Recognition of a clostridial sporulation protein by a nanobody

A tyrosine on a β-strand is the most distinctive residue at this site on a sporulation protein from Clostridia. Around its ring, the target presents isoleucine, leucine and methionine side chains, along with backbone groups open to hydrogen bonding.

Target sequence: MREIVRDTALELELPAYVVYDMPHIELDGDRRILFERHHGILEYNDTRICIAARDTVVCIDGSGLRLCAMNATELSVAGEIESIVFEKRKSGG

Starting nanobody (VHH) sequence: DVQLQESGGGLVQAGGSLRLSCAASGSIDSFIIVGWWRQAPGKEREFVARIFQGGTKNLADSVKGRFTISIDSAENTLALQMNRLKPEDTAVYYCFAQNEREYWGQGTQVTVSS

Here is the predicted structure of the unmutated complex.
């Protein structure tokens, strides 16, 4: 099935997260993150959660961190968030 | 209230295999995280393996390639297949499940003899 979105990129400007499977991240202050289009969780504990995305890894550091919801495309993290770092995905994993 | 019950522990020779099971009183598919932790005498409880809702799995480096974690939705159980067991795998193994709260089983003893 051809992606209609790619065919329309020539004349329409769609948000990058729609066209290229980029993560979409929403923050409610420093207490909650909604993460869309994740590619899974690489690291998980109460002080650090690392979430894979297509071209990057998003690492959240803080305290009391926990997943509140998760499905194949979306996840939600709650806790006291101290930092969010975007790292390039390493060759070979 | 969720109750978790482990089974399948026992005594096994090094190089052998065991399969642990965890039965849940609620639907195991309803949890955001299910998994296994272990505690050896005199040590802190340590992570072994988990499955996130959506299917992603994490395993501790010390067990990668030897242990496999899986869910049997029809039986409503979480399983840990442990192969090529080593004496350092000796511990009490705990089933773990999380939604808004964390739930722990009572533990099952695994002893690996040389």
């Amino acid at each position: 099935m051809r992606e209609i979105v790619r065919d329309t990129a020539l004349e329409l400007e769609l948000p990058a997260y729609v066209v290229y499977d980029m993560p979409h991240i929403e923050l409610d202050g420093d207490r909650r993150i909604l993460f869309e289009r994740h590619h899974g969780i690489l690291e998980y504990n109460d002080t650090r959660i690392c979430i894979a995305a297509r071209d990057t890894v998003v690492c959240i550091d803080g305290s009391g961190l926990r997943l509140c919801a998760m499905n194949a495309t979306e996840l939600s993290v709650a806790g006291e968030i101290e930092s969010i770092v975007f790292e390039k995905r390493k060759s070979g994993g | 209230d969720v109750q978790l019950q482990e089974s399948g522990g026992g005594l096994v020779q090094a190089g052998g295999s065991l399969r642990l099971s965890c039965a849940a009183s609620g639907s195991i598919d309803s949890f955001i995280i299910v998994g296994w932790w272990r505690q050896a005498p005199g040590k802190e409880r340590e992570f072994v393996a988990r499955i996130f809702q959506g299917g992603t799995k994490n395993l501790a480096d010390s067990v990668k390639g030897r242990f496999t974690i899986s869910i049997d939705s029809a039986e409503n159980t979480l399983a840990l297949q442990m192969n090529r067991l080593k004496p350092e795998d000796t511990a009490v193994y705990y089933c773990f499940a999380q939604n808004e709260r964390e739930y722990w089983g009572q533990g099952t003893q695994v002893t690996v003899s040389s």

Numbering runs sequentially along each chain and follows no antibody scheme. The binder initially meets the target through all three complementarity-determining regions (CDRs): Ile32 and Ile33 in CDR1; Arg50, Phe52, Gln53, Thr56 and Asn58 in CDR2; and Gln98 in CDR3. Each variant makes replacements in the baseline, the best binder so far, and is judged against it. All structures are predicted, and every outcome is computed by comparing them rather than measured.

1. Ile33→Thr alters a CDR1 residue that rests against the target's Tyr44 and Leu67. The variant ranks worse and cannot be placed reliably on the target, so it is set aside. Threonine keeps isoleucine's branched shape but is smaller and carries a hydroxyl, which probably suits these largely nonpolar neighbours less well.

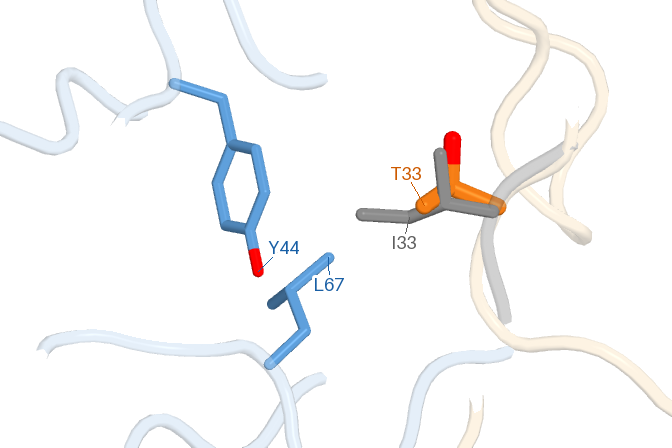
Ile33→Thr beside target Tyr44 and Leu67, with the old side chain gray, the new one orange and the target's residues blue. Only one of the repeated predictions is pictured each time, with dashes for its possible hydrogen bonds; only those that persist from model to model count as bonds in the text.

2. Arg50→Leu is paired with Glu100→Ala. Arg50 lies against target Tyr44 and hydrogen-bonds to its backbone, while Glu100 in CDR3 grazes target Arg66. Predicted affinity is about the same, and the baseline stands. The binder adopts a different pose, with Leu50 just reaching target Leu67 and Ala100 making no persistent contact. The rearrangement may compensate for the lost arginine contacts.

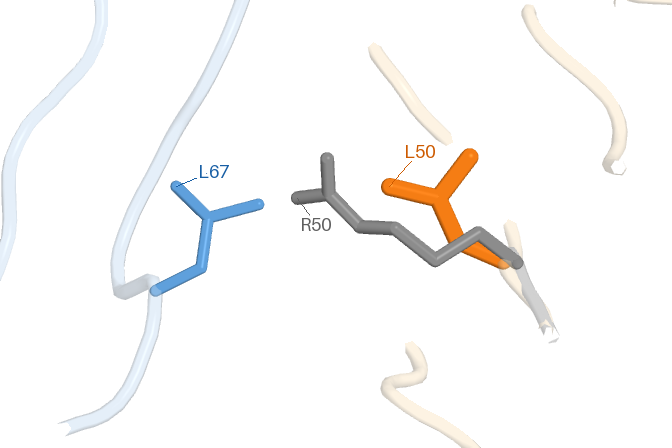
Arg50→Leu, shown with target Leu67.

3. Arg101→Asn removes a positive charge from a CDR3 position with no lasting hold on the target. The ranking is essentially unchanged, and the replacement is not kept. Asn101 brushes target Arg66, and the binder's Asn99 and Glu100 gain backbone hydrogen bonds with that same arginine. The contacts do not explain why these additions bring no advantage.

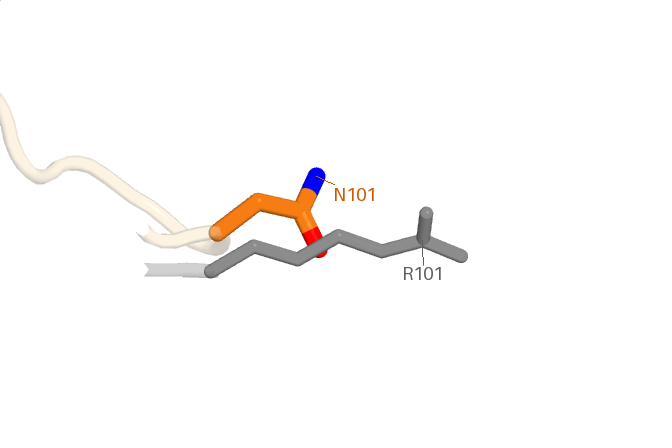
Arg101→Asn, with no target residue near enough to draw.

4. Gln53→Lys and Gln98→Tyr replace two glutamines, the first touching target Met70 and the second hydrogen-bonded to the backbone of target Leu67. Together they are expected to reduce affinity, and both are dropped. No dependable pose emerges. A bulky ring may be unable to reproduce the amide's backbone bond, or lysine's charge may be unwelcome beside methionine.

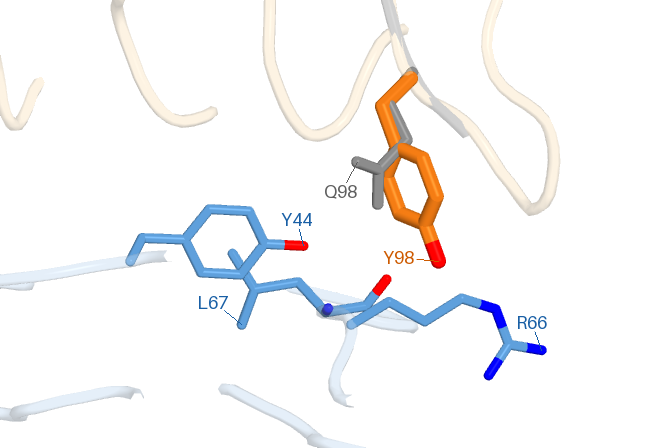
Gln98→Tyr with target Tyr44, Arg66 and Leu67.

5. Ile32→Ser accompanies Phe52→Tyr. Ile32 lies along the target strand at Leu67, Cys68 and Ala69, and Phe52 sits among the target's Ile41, Tyr44, Leu67 and Met70. The modelled interface deteriorates, leaving the binder's position uncertain and the baseline in place. Each replacement brings a hydroxyl to a mostly hydrophobic surface, a plausible cost that cannot be assigned to either alone.

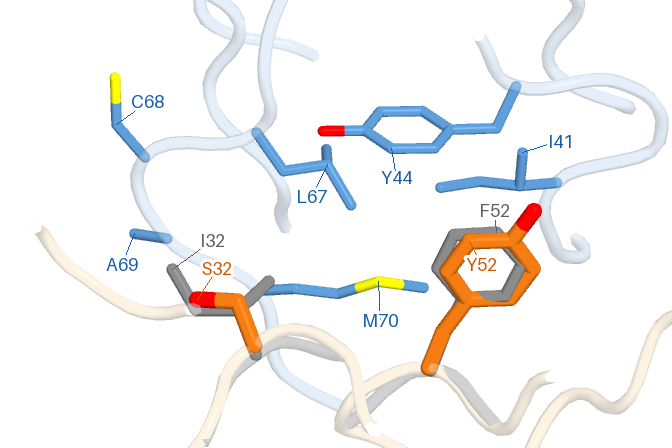
Phe52→Tyr and Ile32→Ser with target Ile41, Tyr44 and Leu67 through Met70.

6. Ile32→Leu and Phe52→Gly change the same two residues, the isoleucine on the target strand and the ring in the hydrophobic cluster around target Tyr44. Predicted affinity is lower, and the pair is discarded. The variant has no well-defined binding geometry. Removing the whole ring seems a likelier cause than exchanging isoleucine for its isomer, although this variant does not separate them.

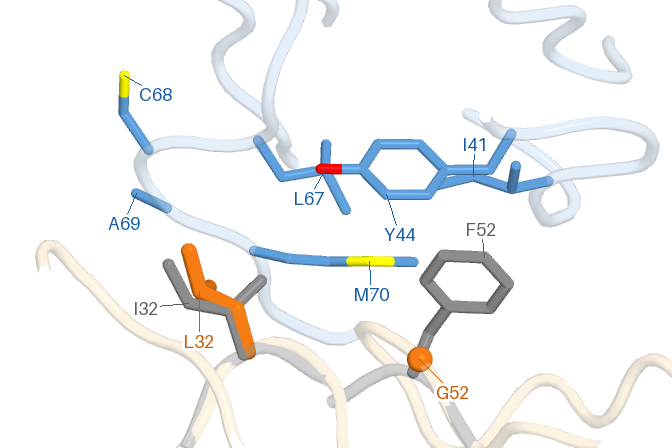
Ile32→Leu and Phe52→Gly with target Ile41, Tyr44 and Leu67 through Met70.

7. Gly54→Asp adds a side chain where CDR2 only skims the target's loop residues Asn71 and Ala72. This variant ranks better and becomes the baseline. Asp54 now packs against target His38 and Met70, so the gain probably comes from extending the interface. A carboxylate can also be a favourable neighbour for histidine, though only packing is seen here.

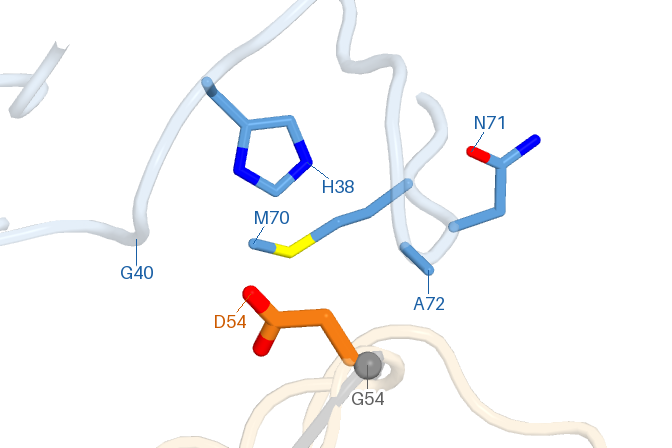
Gly54→Asp among target His38, Gly40, Met70, Asn71 and Ala72.

8. Arg50→Met and Gln53→Leu make CDR2 more hydrophobic. In the baseline, Arg50 leans on target Tyr44 and Gln53 lightly touches target Met70. The combination is expected to reduce affinity greatly and is not retained. With no credible pose to inspect, the cause is unclear, but methionine lacks the flat, polar guanidinium group that may help arginine settle against the tyrosine.

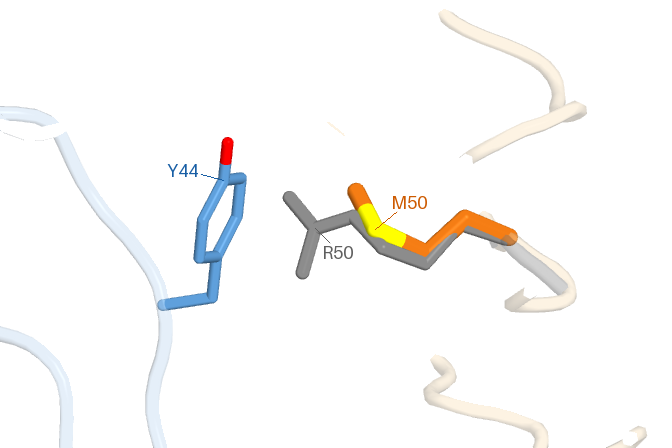
Arg50→Met next to target Tyr44.

9. Asn99→Asp puts a negative charge on a CDR3 residue in marginal contact with target Arg66. Predicted affinity holds roughly level, so Asn99 stays. The aspartate's contact with the arginine is just as marginal, and no salt bridge appears. Opposite charges presumably need a closer, better-aligned approach to contribute.

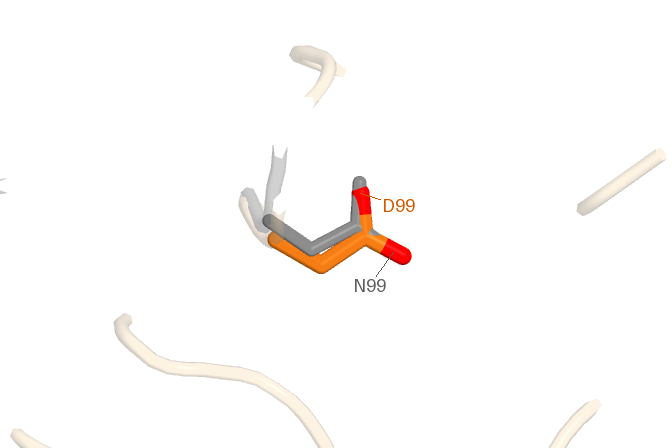
Asn99→Asp, with no target residue close enough to be shown.

10. Phe52→Leu substitutes an aliphatic side chain for the ring that contacts target Ile41, Tyr44, Leu67 and Met70. The variant ranks far worse, and Phe52 is kept. The binder no longer docks convincingly. Since leucine is also hydrophobic, the result suggests that this cluster needs the size or flat face of the ring as well.

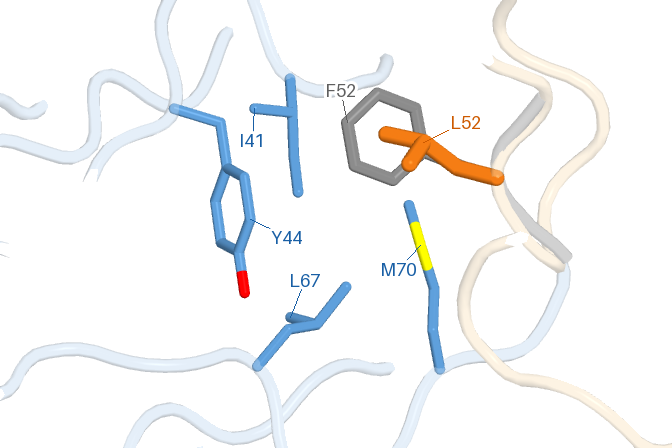
Phe52→Leu amid target Ile41, Tyr44, Leu67 and Met70.

11. Ile32→Leu is combined with Glu100→Asp. Here Ile32 contacts target Leu67 and Cys68, and Glu100 makes a backbone hydrogen bond with target Arg66. The modelled interface improves, and both replacements enter the baseline. Leu32 covers the target strand from Leu67 through Met70, whereas Asp100 keeps only a glancing contact with Arg66. Leucine branches farther from the backbone, which may let it lie more fully along the strand, but its contribution is not isolated.

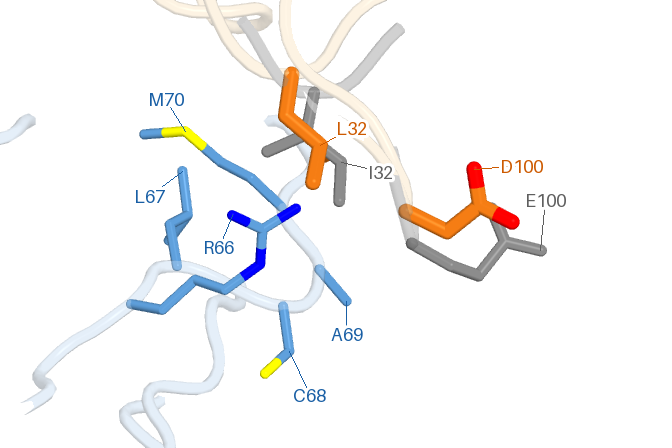
Ile32→Leu and Glu100→Asp with target Arg66 through Met70.

12. Asp54→Leu exchanges the carboxylate beside target His38 and Met70 for a nonpolar group of similar shape. Predicted affinity is much lower, so the aspartate remains. The variant's placement is too uncertain for contacts to be assigned. Filling space is apparently insufficient here, and the polarity or charge of aspartate probably matters near the histidine.

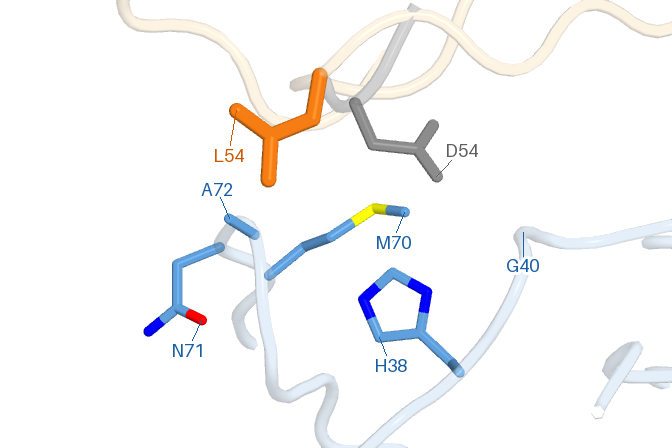
Asp54→Leu among target His38, Gly40, Met70, Asn71 and Ala72.

13. Leu32→Ile and Thr56→Val come together. Leu32 spans target Leu67 through Met70, and Thr56 rests on the target loop at Gly40. The modelled interface deteriorates sharply, with no trustworthy pose, and neither replacement is kept. Earlier baselines accommodate Ile32, so suspicion falls on the exchange of threonine's hydroxyl for a methyl group, though the reversion may share the cost.

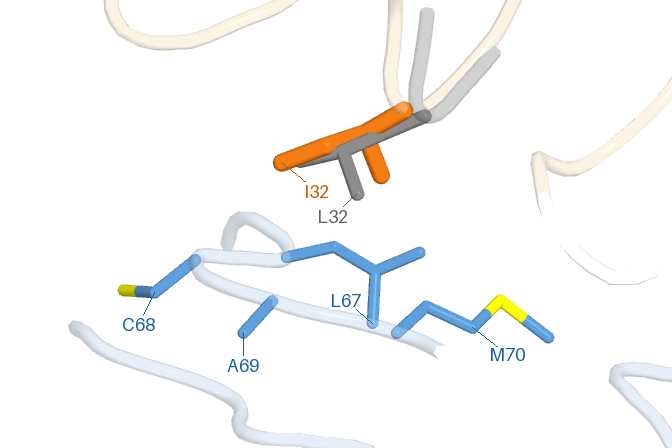
Leu32→Ile beside target Leu67, Cys68, Ala69 and Met70.

14. Gln98→Ser and Asp100→Tyr both alter CDR3. Gln98 lies against target Arg66 and hydrogen-bonds to the backbone of target Leu67, while Asp100 scarcely reaches Arg66. The pair ranks far worse and is abandoned. No reliable complex is predicted. Serine may be too short to make the backbone bond, and tyrosine may add bulk that the loop cannot accommodate.

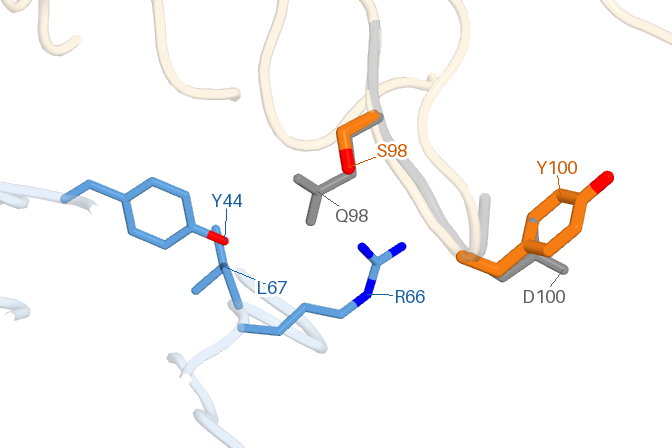
Asp100→Tyr and Gln98→Ser with target Tyr44, Arg66 and Leu67.

15. Phe52→Ser places a small polar residue where the ring meets target Ile41, Tyr44, Leu67 and Met70. A large reduction in affinity is expected, and the baseline is unchanged. The binder finds no settled position, probably because serine supplies neither the bulk nor the nonpolar surface to cover this cluster.

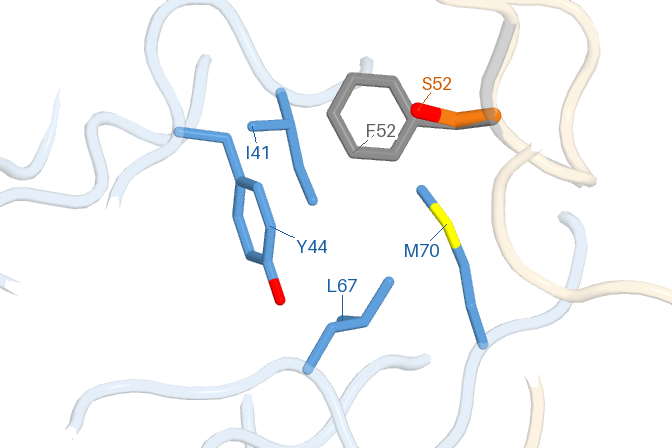
Phe52→Ser amid target Ile41, Tyr44, Leu67 and Met70.

16. Ile33→Tyr enlarges the side chain that abuts target Tyr44 and Leu67. Predicted affinity is far lower, and Ile33 stays. The pose is unresolved, but crowding is a reasonable explanation. Taken with the threonine variant, this points to a position suited to a nonpolar side chain of moderate size.

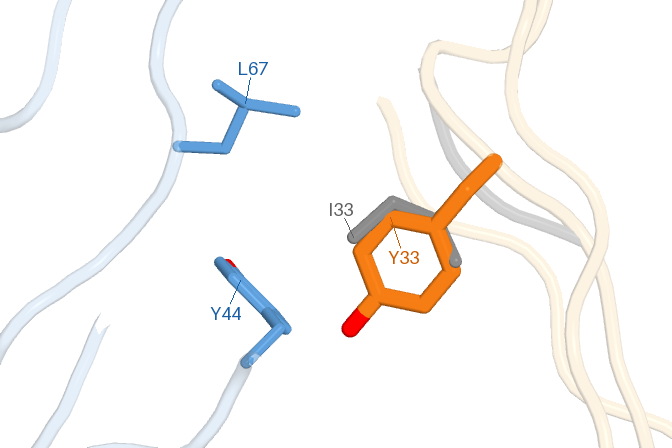
Ile33→Tyr beside target Tyr44 and Leu67.

17. Gln53→Val is made alongside Glu102→Lys. Gln53 is in faint contact with target Met70, and Glu102 in CDR3 forms a salt bridge with target Arg66. The variant ranks about level with the baseline and is not adopted. Val53 presses against Met70, but the binder's Leu32 loses its contact with that methionine, and Lys102 has no stable partner on the target. These gains and losses may cancel.

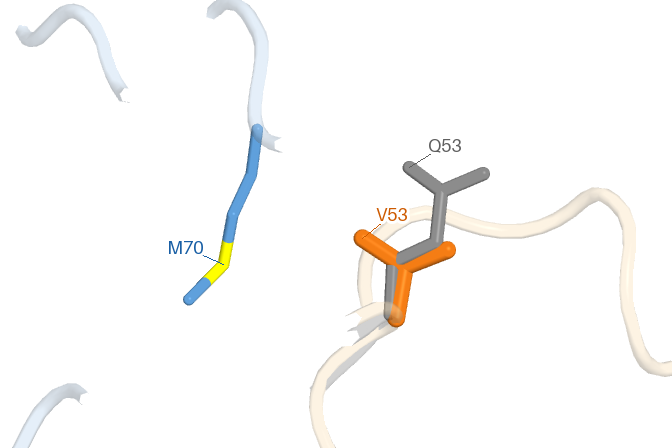
Gln53→Val next to target Met70.

18. Phe52→Gly and Asn58→Trp remove one aromatic side chain and introduce another. Phe52 occupies the cluster around target Tyr44, and Asn58 hydrogen-bonds to the backbone of target Ile41. The modelled interface deteriorates severely, and both replacements are rejected. No convincing arrangement is found. The single replacements of Phe52 suggest that losing its ring could be cause enough, so the effect of tryptophan remains unknown.

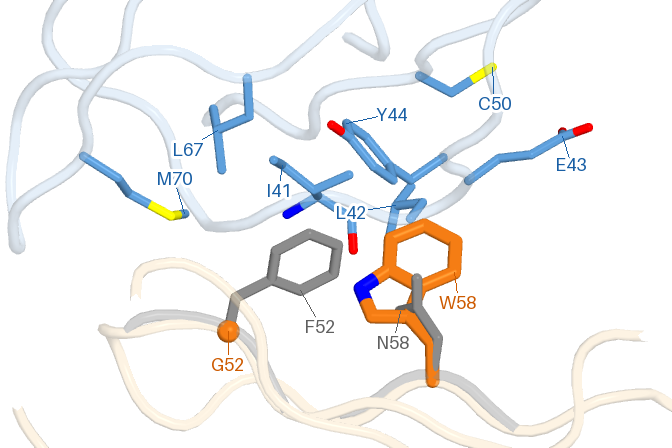
Asn58→Trp and Phe52→Gly with target residues including Ile41, Tyr44, Leu67 and Met70.

19. Gln53→Ala and Arg101→Asn shorten two side chains that, in this baseline, only brush target Met70 and Arg66, respectively. The pair is expected to enhance affinity and is carried forward. Ala53 sits against Met70, while Asn101 has no sustained target contact. Arg101→Asn alone makes little difference in the starting design, which hints that the fit of alanine's methyl group is responsible, although the baseline has since changed.

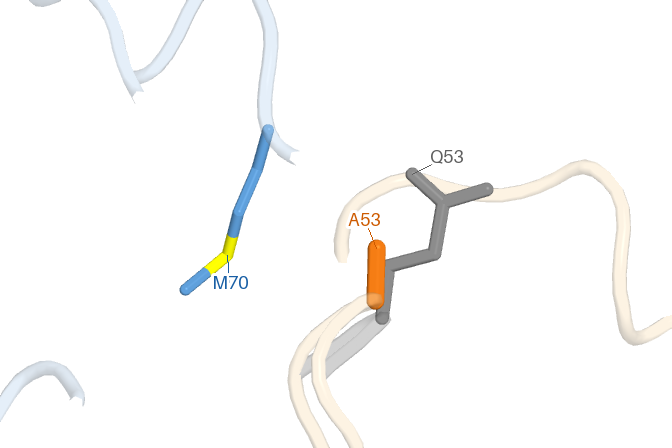
Gln53→Ala next to target Met70.

Variant 19 is the best design overall, carrying Ile32→Leu, Gln53→Ala, Gly54→Asp, Glu100→Asp and Arg101→Asn. It ranks far better than the starting nanobody, and its interface is predicted with moderate confidence.

Final sequence: DVQLQESGGGLVQAGGSLRLSCAASGSIDSFLIVGWWRQAPGKEREFVARIFADGTKNLADSVKGRFTISIDSAENTLALQMNRLKPEDTAVYYCFAQNDNEYWGQGTQVTVSS

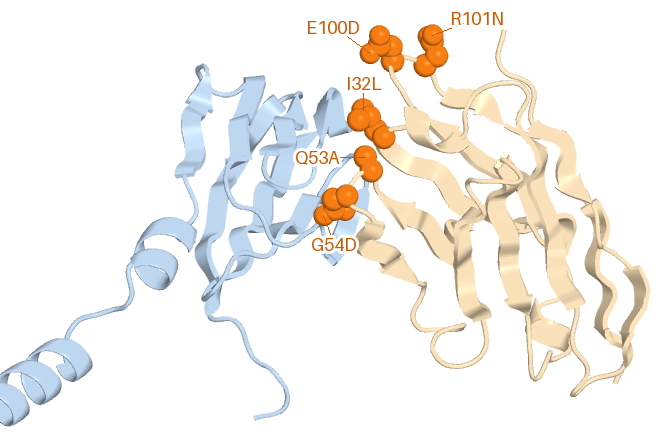
The whole final complex, with the target pale blue, the binder pale orange and the side chains that differ from the start shown as orange spheres.

The predictions favour a binder with closely fitted nonpolar side chains over the target's Ile41, Tyr44, Leu67 and Met70. Phenylalanine at binder position 52 and isoleucine at 33 have the clearest support, since every single replacement of either ranks worse. Leucine at 32, along the target strand, and a compact alanine at 53, against target Met70, also appear favourable, though each arrives with a second replacement.

Around this core, the predictions favour polar residues. Aspartate at binder position 54, beside target His38, outranks both glycine and leucine. The binder's Arg50, Asn58 and Gln98 hydrogen-bond to the target backbone at Tyr44, Ile41 and Leu67, respectively, and its Thr56 covers target Gly40. These seem worth preserving, although the evidence comes from paired replacements, and one variant loses Arg50 without penalty in a different pose.

The changes to avoid, on these predictions, are removing the ring at binder position 52, placing a small polar or bulky aromatic residue at 33, and putting a hydrophobic leucine at 54. Adjusting CDR3 charge near target Arg66 shows no predicted benefit by itself.